# A helical minibinder against a bacterial CsbD family protein

The target was a small bacterial protein of the CsbD family.

Target sequence: MNGKLDVVKGRIKEAAGVLIHNESLRKEGLADQVAGHAEVAVENTVRKIKDDAQKTIDKVKGQSK

The site was mostly helical. It presented a hydrophobic stripe of L5, V8, I12, A15, A16, L19 and I20, bordered by the basic residues K4, K9, R11 and K13, with H21 and N22 in a loop at one end. The binder had 92 residues and approached this stripe with four helices.

Starting binder: SDELADALRRAYRSPSPRPDRRFVRVVKRELGDAEALEVIEDLREQFRDQLEDIAVHGRGRPGAAEEYRRVERFWRMLSRVLALLADDDDDD

This is the structural model for those sequences.
Amino acid sequence: MNGKLDVVKGRIKEAAGVLIHNESLRKEGLADQVAGHAEVAVENTVRKIKDDAQKTIDKVKGQSK
Amino acid sequence: SDELADALRRAYRSPSPRPDRRFVRVVKRELGDAEALEVIEDLREQFRDQLEDIAVHGRGRPGAAEEYRRVERFWRMLSRVLALLADDDDDD
């Protein structure tokens, strides 16, 4: 899952759609950006959960971090 | 970052069938090799589809022939960029 890359892909599709007057491509690019932002939000949430879980594991094992 | 979209806009302002070096550099930097191939292949297909649309629906519209030529030149450029990106596996 790479939401930031999906946002970039959507931006270039949107720009291309504007340049060649292709409304379908422009809308596809916008939709891809929305999906990419949602993916980034999920990635951030998963990362936070993993980080919090690792801190708990480290406390149980007596590891300092 | 909008750098890739800006590079596309600049390359399309005066389209040439020759690869735009700034566009290629930005594509590689922003996307990496695998995603760059995917994106450029997809854009090339979209530009080809647009050529067909102009050929079918642009009859009688002032400027359609010029629009077709602009899109065609850029489609050719994208085709060459795709070929360059496919050959980069030997350099990496």

All structures and binding effects described here were inferred by computation, and none was observed experimentally. Each design was built from, and compared with, the best one so far, called the reference. Substituted positions always belong to the binder.

## The loop edge and the binder's outer positions

The first design changed R to E at position 10, Q to M at 50 and D to A at 87. Only Q50 had engaged the target, lying against I20 and hydrogen bonding to its backbone and to N22. With these substitutions in place, predicted binding was far weaker than for the starting binder. No reliable pose emerged, so the contacts could not explain the loss.

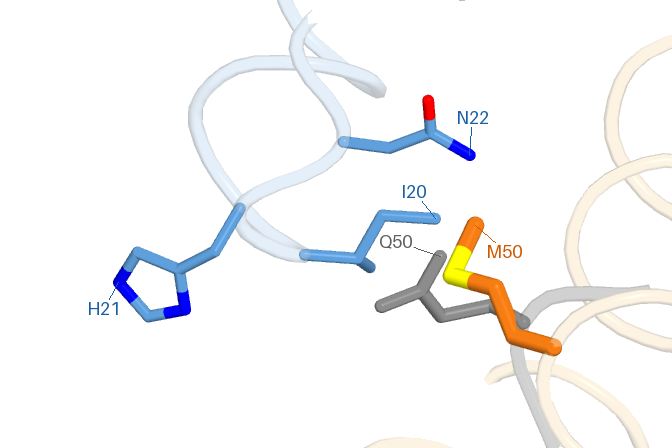
Q to M at position 50, laid onto the earlier pose near target I20, H21 and N22, with the old side chain gray, the new one orange and the target's residues blue. These views use one predicted model apiece and draw its polar contacts as dashes; the text follows the consensus of the predictions, so the two can differ.

Next came P to A at position 19, D to G at 33 and R to G at 48, none of which had held a steady target contact. In terms of binding, they presumably made the binder superior, and this design became the reference. The new residues also stayed off the target, but binder L4 and E30 now reached target R11, and binder L31 reached K4, while a few contacts elsewhere lapsed. An indirect adjustment of the helices seemed plausible.

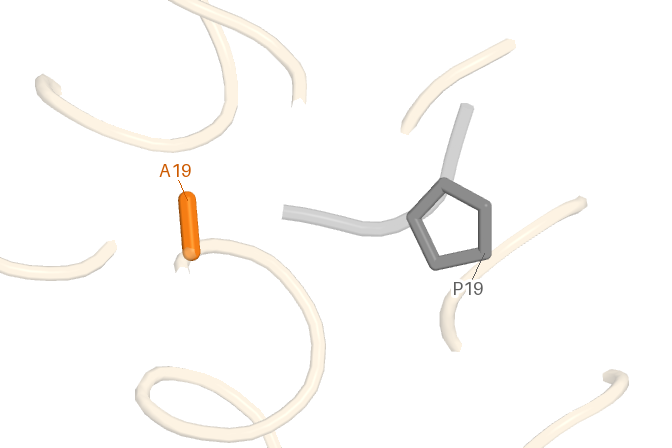
P to A at position 19, with the old binder laid onto the new pose and no target residue near enough to draw.

## Along the stripe from L5 to I20

L to I at position 4 was paired with E to Y at 35. L4 had rested on target R11 and I12, and E35 on L5. What the pair produced was weaker predicted binding. I4 traded I12 for V8, while Y35 added target M1. The branched isoleucine may have suited the stripe less well, though the tyrosine could also have contributed.

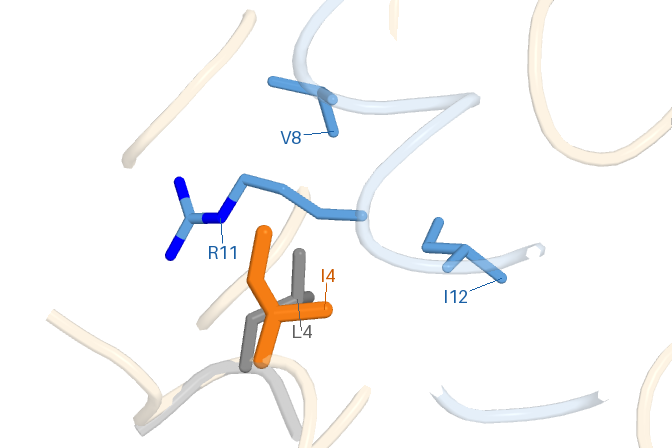
L to I at position 4, beside target V8, R11 and I12.

Another design changed L to M at position 31, E to K at 35 and R to M at 70. L31 had touched target K4 and V8, E35 had touched L5, and R70 had lain on I20 and H21, hydrogen bonding to the I20 backbone. Under these substitutions, computed affinity moved sharply downward. M31 shifted from K4 to L5, M70 kept the packing without the hydrogen bond, and binder F23 left target I12. K35 stayed on L5, but brought positive charge to an already basic surface, a possible further cost.

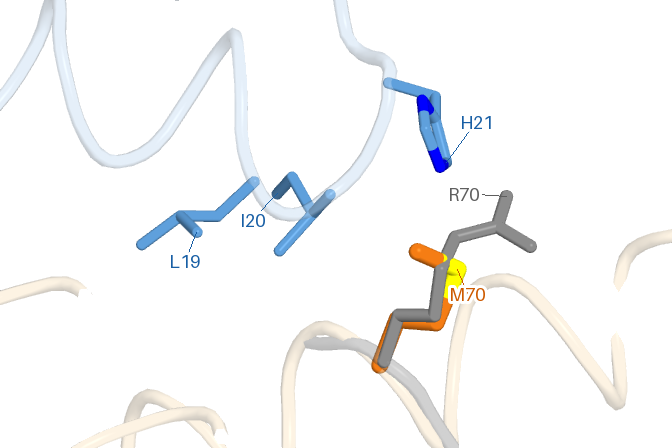
R to M at position 70, beside target L19, I20 and H21.

L to I at position 4 returned with Y to R at 12 and E to Y at 38. L4 had met target R11 and I12, Y12 had covered L19 and I20, and E38 had touched L5. Once these were in the sequence, expected affinity was lower. I4 kept its partners and added V8, and Y38 stayed on L5, but R12 reached only L19, and binder L8 slid from I12 to A16. Poorer coverage of the stripe was a likely cause.

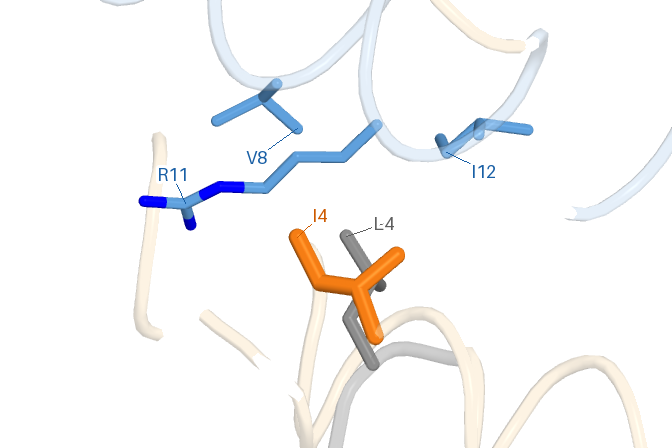
L to I at position 4 in this design, with target V8, R11 and I12.

R to W at position 9 and Y to V at 12 both concerned target L19, which each old residue had touched, Y12 also spanning I20. With both in place, modelled binding was weaker than for the reference. W9 spread over A15, V18 and L19 and hydrogen bonded to the A15 backbone. However, V12 fell short of I20, and binder L8 lost I12 and L19. The added peripheral contact apparently did not make up for these losses.

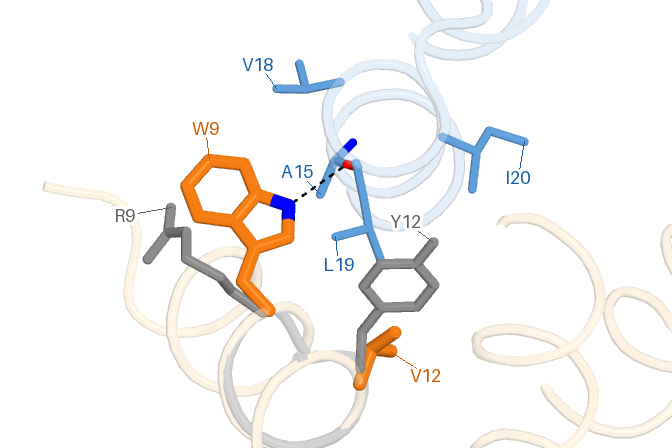
R to W at position 9 and Y to V at 12, near target A15, V18, L19 and I20.

The following design changed D to I at position 2, E to L at 35 and F to I at 74. D2 had no stable partner, E35 had touched target L5, and F74 had covered A16 and I20. In terms of predicted binding, the result was on par with the reference. I2 stayed clear, L35 only grazed L5, and I74 retained I20. Binder Y12 lost I20 and E30 lost its salt bridge to R11, so neither contact looked indispensable by itself.

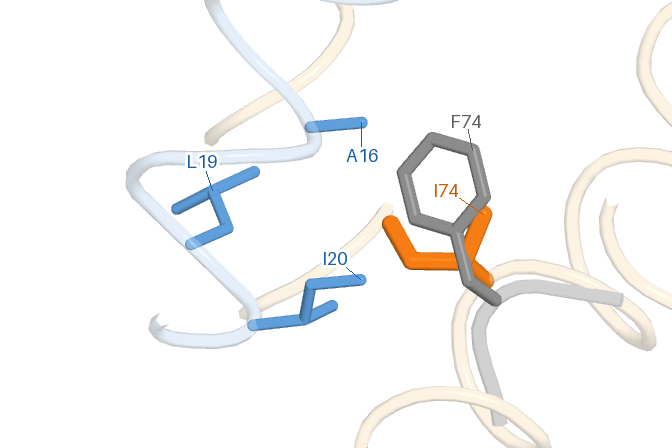
F to I at position 74, beside target A16, L19 and I20.

## The basic borders and the stripe between them

L to R at position 4 came with E to W at 30 and E to M at 35. L4 had packed against target R11 and I12, E30 had formed a salt bridge with R11 and a backbone hydrogen bond to K4, and E35 had met L5. What these produced was much weaker computed binding. W30 kept the backbone bond and lay on V8 and R11, and M35 remained on L5. R4, however, put a positive charge next to target R11 just as its acidic partner disappeared, making repulsion a likely explanation.

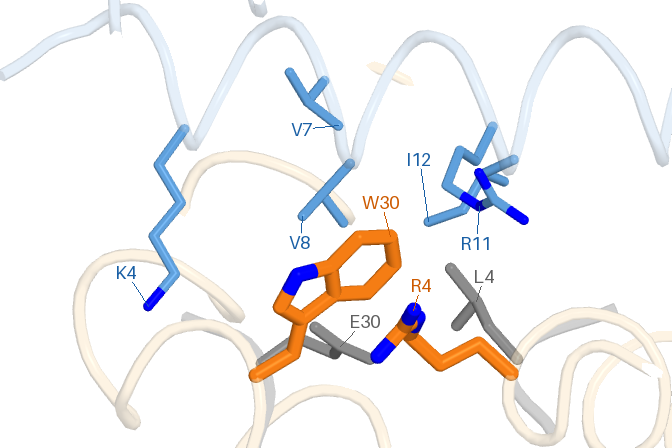
E to W at position 30 and L to R at 4, near target K4, V8, R11 and I12.

Y to L at position 12 was combined with V to S at 39. Y12 had covered target L19 and I20, and V39 had sat on L5 and K9. Under this pair, predicted affinity dropped steeply. L12 kept only L19 and S39 only K9, while binder L8 lost I12 and F74 lost I20. Hydrophobic packing had thinned at both ends, which probably outweighed a new hydrogen bond from binder Q46 to K13.

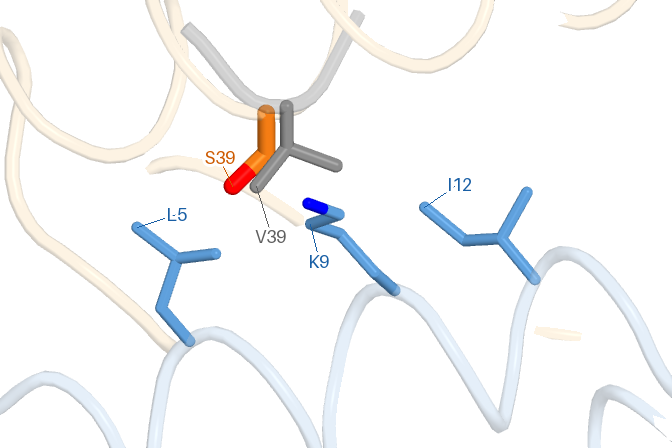
V to S at position 39, beside target L5, K9 and I12.

V to M at position 39 was then joined by D to Y at 42. Alongside the V39 contacts with target L5 and K9, D42 had made a salt bridge to K9. Once both were in the sequence, expected affinity was essentially unchanged. M39 reached V8, K9 and I12, and Y42 lay against K9. Nonpolar packing may have compensated for the missing salt bridge.

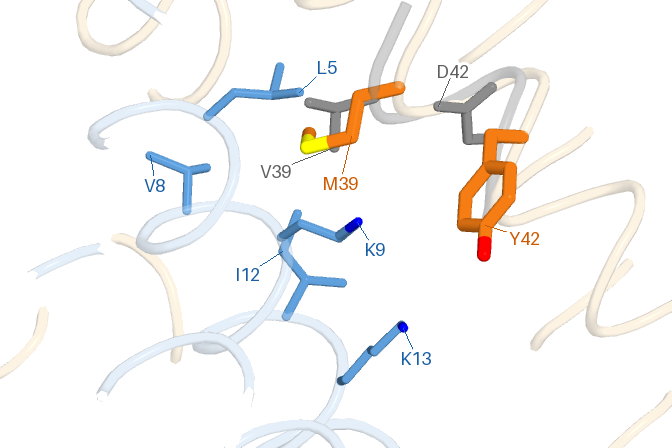
V to M at position 39 and D to Y at 42, near target L5, V8, K9, I12 and K13.

The next pair was D to T at position 2, which had no steady contact, and L to K at 43, which had nestled among target K9, I12 and K13. With these in place, predicted binding was weaker than for the reference. T2 stayed off the target, while K43 gave up the leucine's packing and approached the like charge of K13. That unfavorable pairing probably mattered, and binder L8, Y12 and F23 also lost contacts along the stripe.

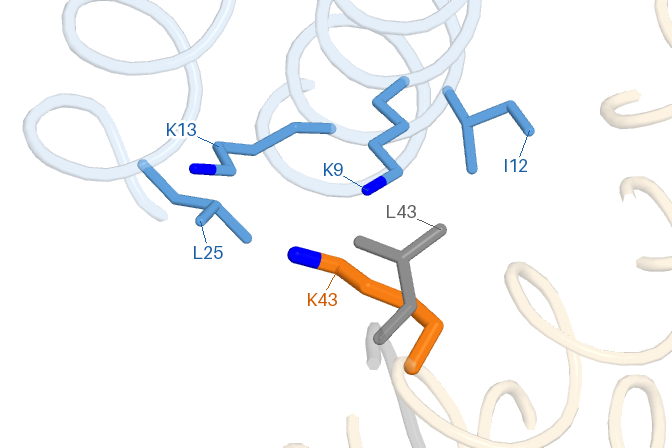
L to K at position 43, beside target K9, I12, K13 and L25.

G to A at position 33, E to A at 35 and G to R at 48 followed. Of the old residues, only E35 had touched the target, at L5. In terms of binding, these presumably left the binder level with the reference. A35 merely brushed L5, and the other two made no steady contact. This suggested that neither glycine was essential and that position 35 contributed little packing.

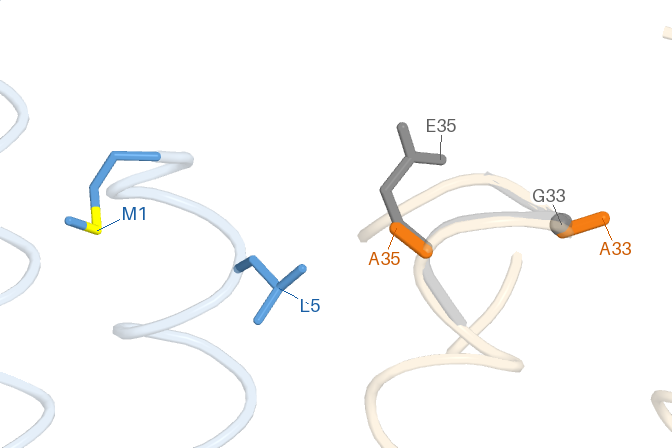
E to A at position 35 and G to A at 33, near target M1 and L5.

## Around A15 and I20

One design changed A to V at position 5, L to A at 8 and Y to K at 12. A5 had grazed target A15, L8 had bridged I12, A15 and L19, and Y12 had covered L19 and I20. What this produced was far weaker modelled binding. V5 settled on A15, but A8 lost the target and K12 scarcely reached L19 and I20. Helix 1 had likely surrendered much of its hydrophobic hold.

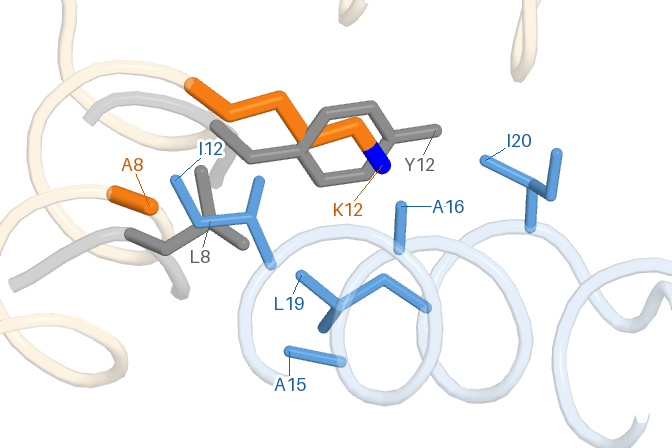
L to A at position 8 and Y to K at 12, facing target I12, A15, A16, L19 and I20.

E to L at position 38, I to V at 40 and R to V at 70 came together. E38 had touched target L5, I40 had brushed I12, and R70 had engaged I20 and H21. Under these substitutions, computed affinity moved downward. L38 and V40 made no steady contact, and V70 kept I20 but lost H21 and the backbone hydrogen bond. Reduced reach at these edges may have been responsible.

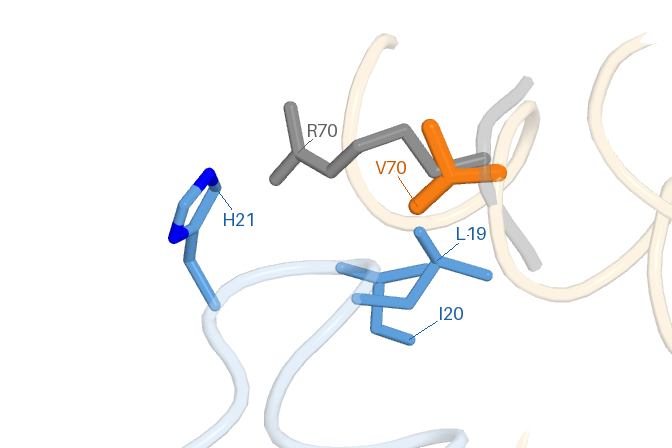
R to V at position 70, beside target L19, I20 and H21.

Then came A to K at position 5, L to V at 43 and Q to K at 50. A5 and Q50 had only skimmed target A15 and N22, respectively, whereas L43 had packed among K9, I12 and K13. Once these were in the sequence, predicted affinity was about the same. V43 retained only K9, and K50 stayed marginal. K5 lay on R11 and A15 and formed a salt bridge with target E14, perhaps offsetting packing lost at binder positions 4, 8 and 43.

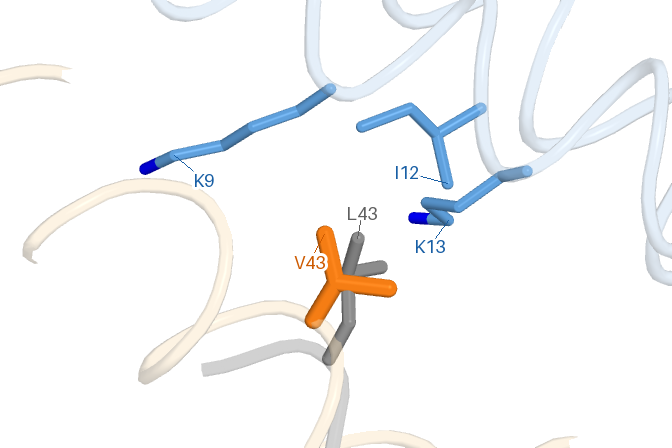
L to V at position 43, beside target K9, I12 and K13.

## The two ends of the site and the I12 patch

E to D at position 35 accompanied F to A at 47. E35 had touched target L5, and F47 had touched L25. With both in place, expected binding was about the same as for the reference. D35 stayed on L5, A47 lost contact, and binder Q50 gained a hydrogen bond to N22. The ring at 47 appeared dispensable in this setting.

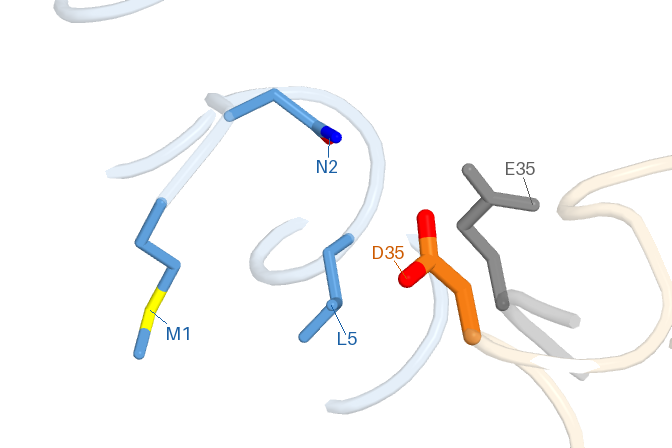
E to D at position 35, near target M1, N2 and L5.

Another combination was E to Q at position 35, D to E at 42 and V to P at 71. The old residues had, respectively, touched target L5, paired with K9 and grazed I20. In terms of modelled binding, the design matched the reference. Q35 added M1, E42 preserved the salt bridge, and P71 still grazed I20. Binder R70 lost its hydrogen bond to the I20 backbone, so that bond alone seemed unlikely to explain the earlier losses involving position 70.

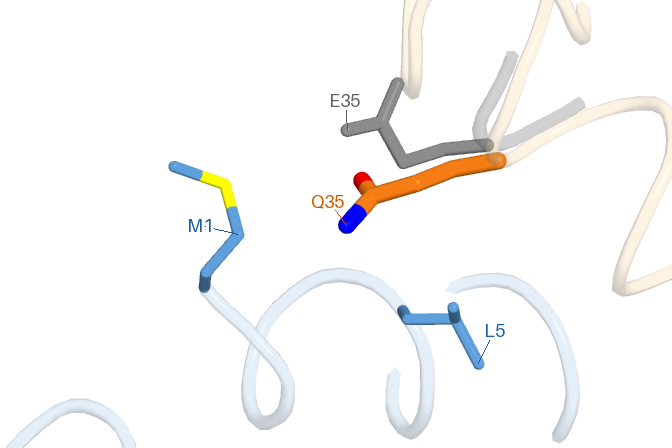
E to Q at position 35, near target M1 and L5.

Q to M at position 50 reappeared, now with V to T at 56. Q50 had only skimmed target N22, and V56 had no steady contact. What the pair produced was tighter predicted binding, and it became the reference. M50 lightly touched I20 and N22, while T56 stayed off the target, so the contacts did not explain the gain. Methionine at 50 was evidently acceptable here, despite the first design's result.

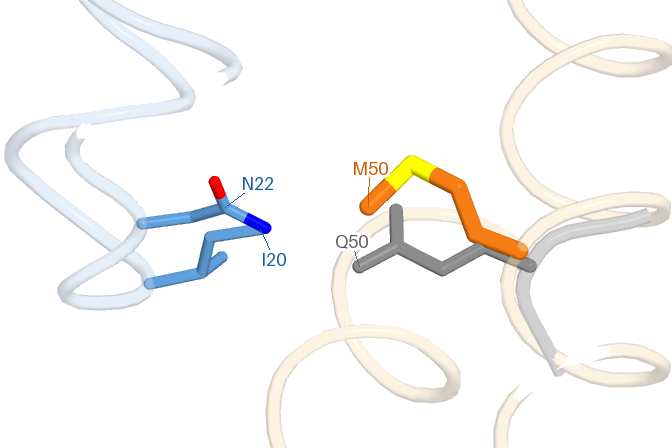
Q to M at position 50, beside target I20 and N22.

L to I at position 4 was then paired with L to R at 8. L4 had touched target R11 and I12, and L8 had spanned I12, A15 and L19. Under these substitutions, computed affinity fell far below that of the new reference. I4 reached only V8 and R8 only A15, while binder Y12 and F74 lost I20, and E30 lost R11. A charged side chain over the hydrophobic stripe probably disturbed the wider interface.

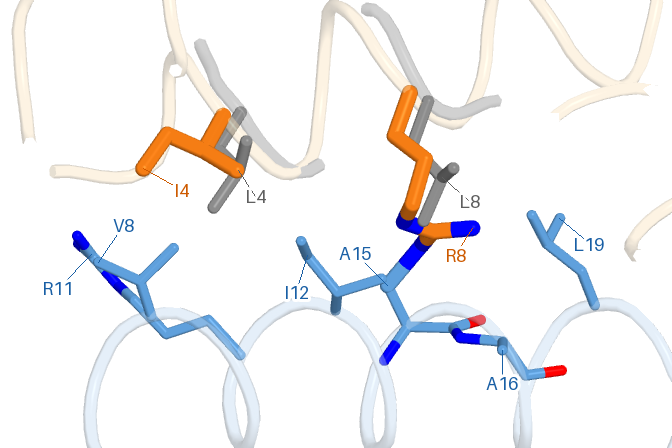
L to R at position 8 and L to I at 4, facing target V8, R11, I12, A15, A16 and L19.

## What the target wants from a binder

The best design carried P to A at position 19, D to G at 33, R to G at 48, Q to M at 50 and V to T at 56. Its interface was confidently modelled, and its predicted binding was far better than that of the starting binder.

Final binder: SDELADALRRAYRSPSPRADRRFVRVVKRELGGAEALEVIEDLREQFGDMLEDIATHGRGRPGAAEEYRRVERFWRMLSRVLALLADDDDDD

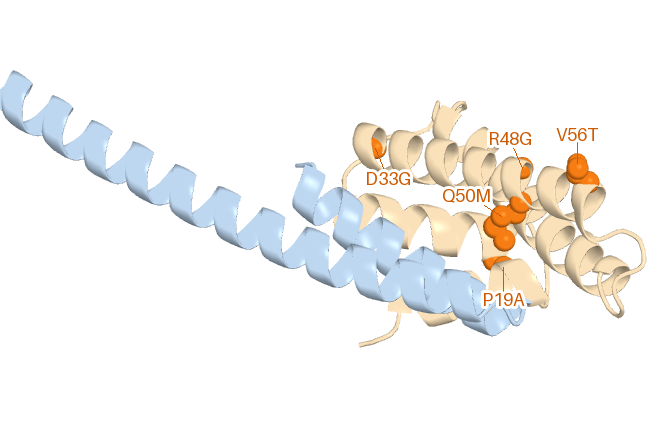
The final complex, with the target pale blue, the binder pale orange and side chains that differ from the start as orange spheres.

The predictions favored continuous hydrophobic cover of the target's stripe. On binder helix 1, that meant L4 against R11 and I12, L8 across I12, A15 and L19, and the large aromatic Y12 over L19 and I20. Every design altering one of these three fared worse, although always with other substitutions present. Binder F23, L31 and F74 completed the cover, and R70 supplied a long side chain against I20 and H21.

Along the basic borders, the predictions favored nonpolar residues at binder positions 39 and 43. Acidic residues at 30 and 42 complemented target R11 and K9, although either salt bridge could be lost in a design of similar predicted affinity. Positions 35 and 47 allowed some latitude.

The computed results argued against positive charge at binder positions 4, 8, 12 and 43, and against small replacements at 8, 12 and 39. Both predicted gains came from substitutions with little or no direct target contact, in designs that left the main hydrophobic residues in place.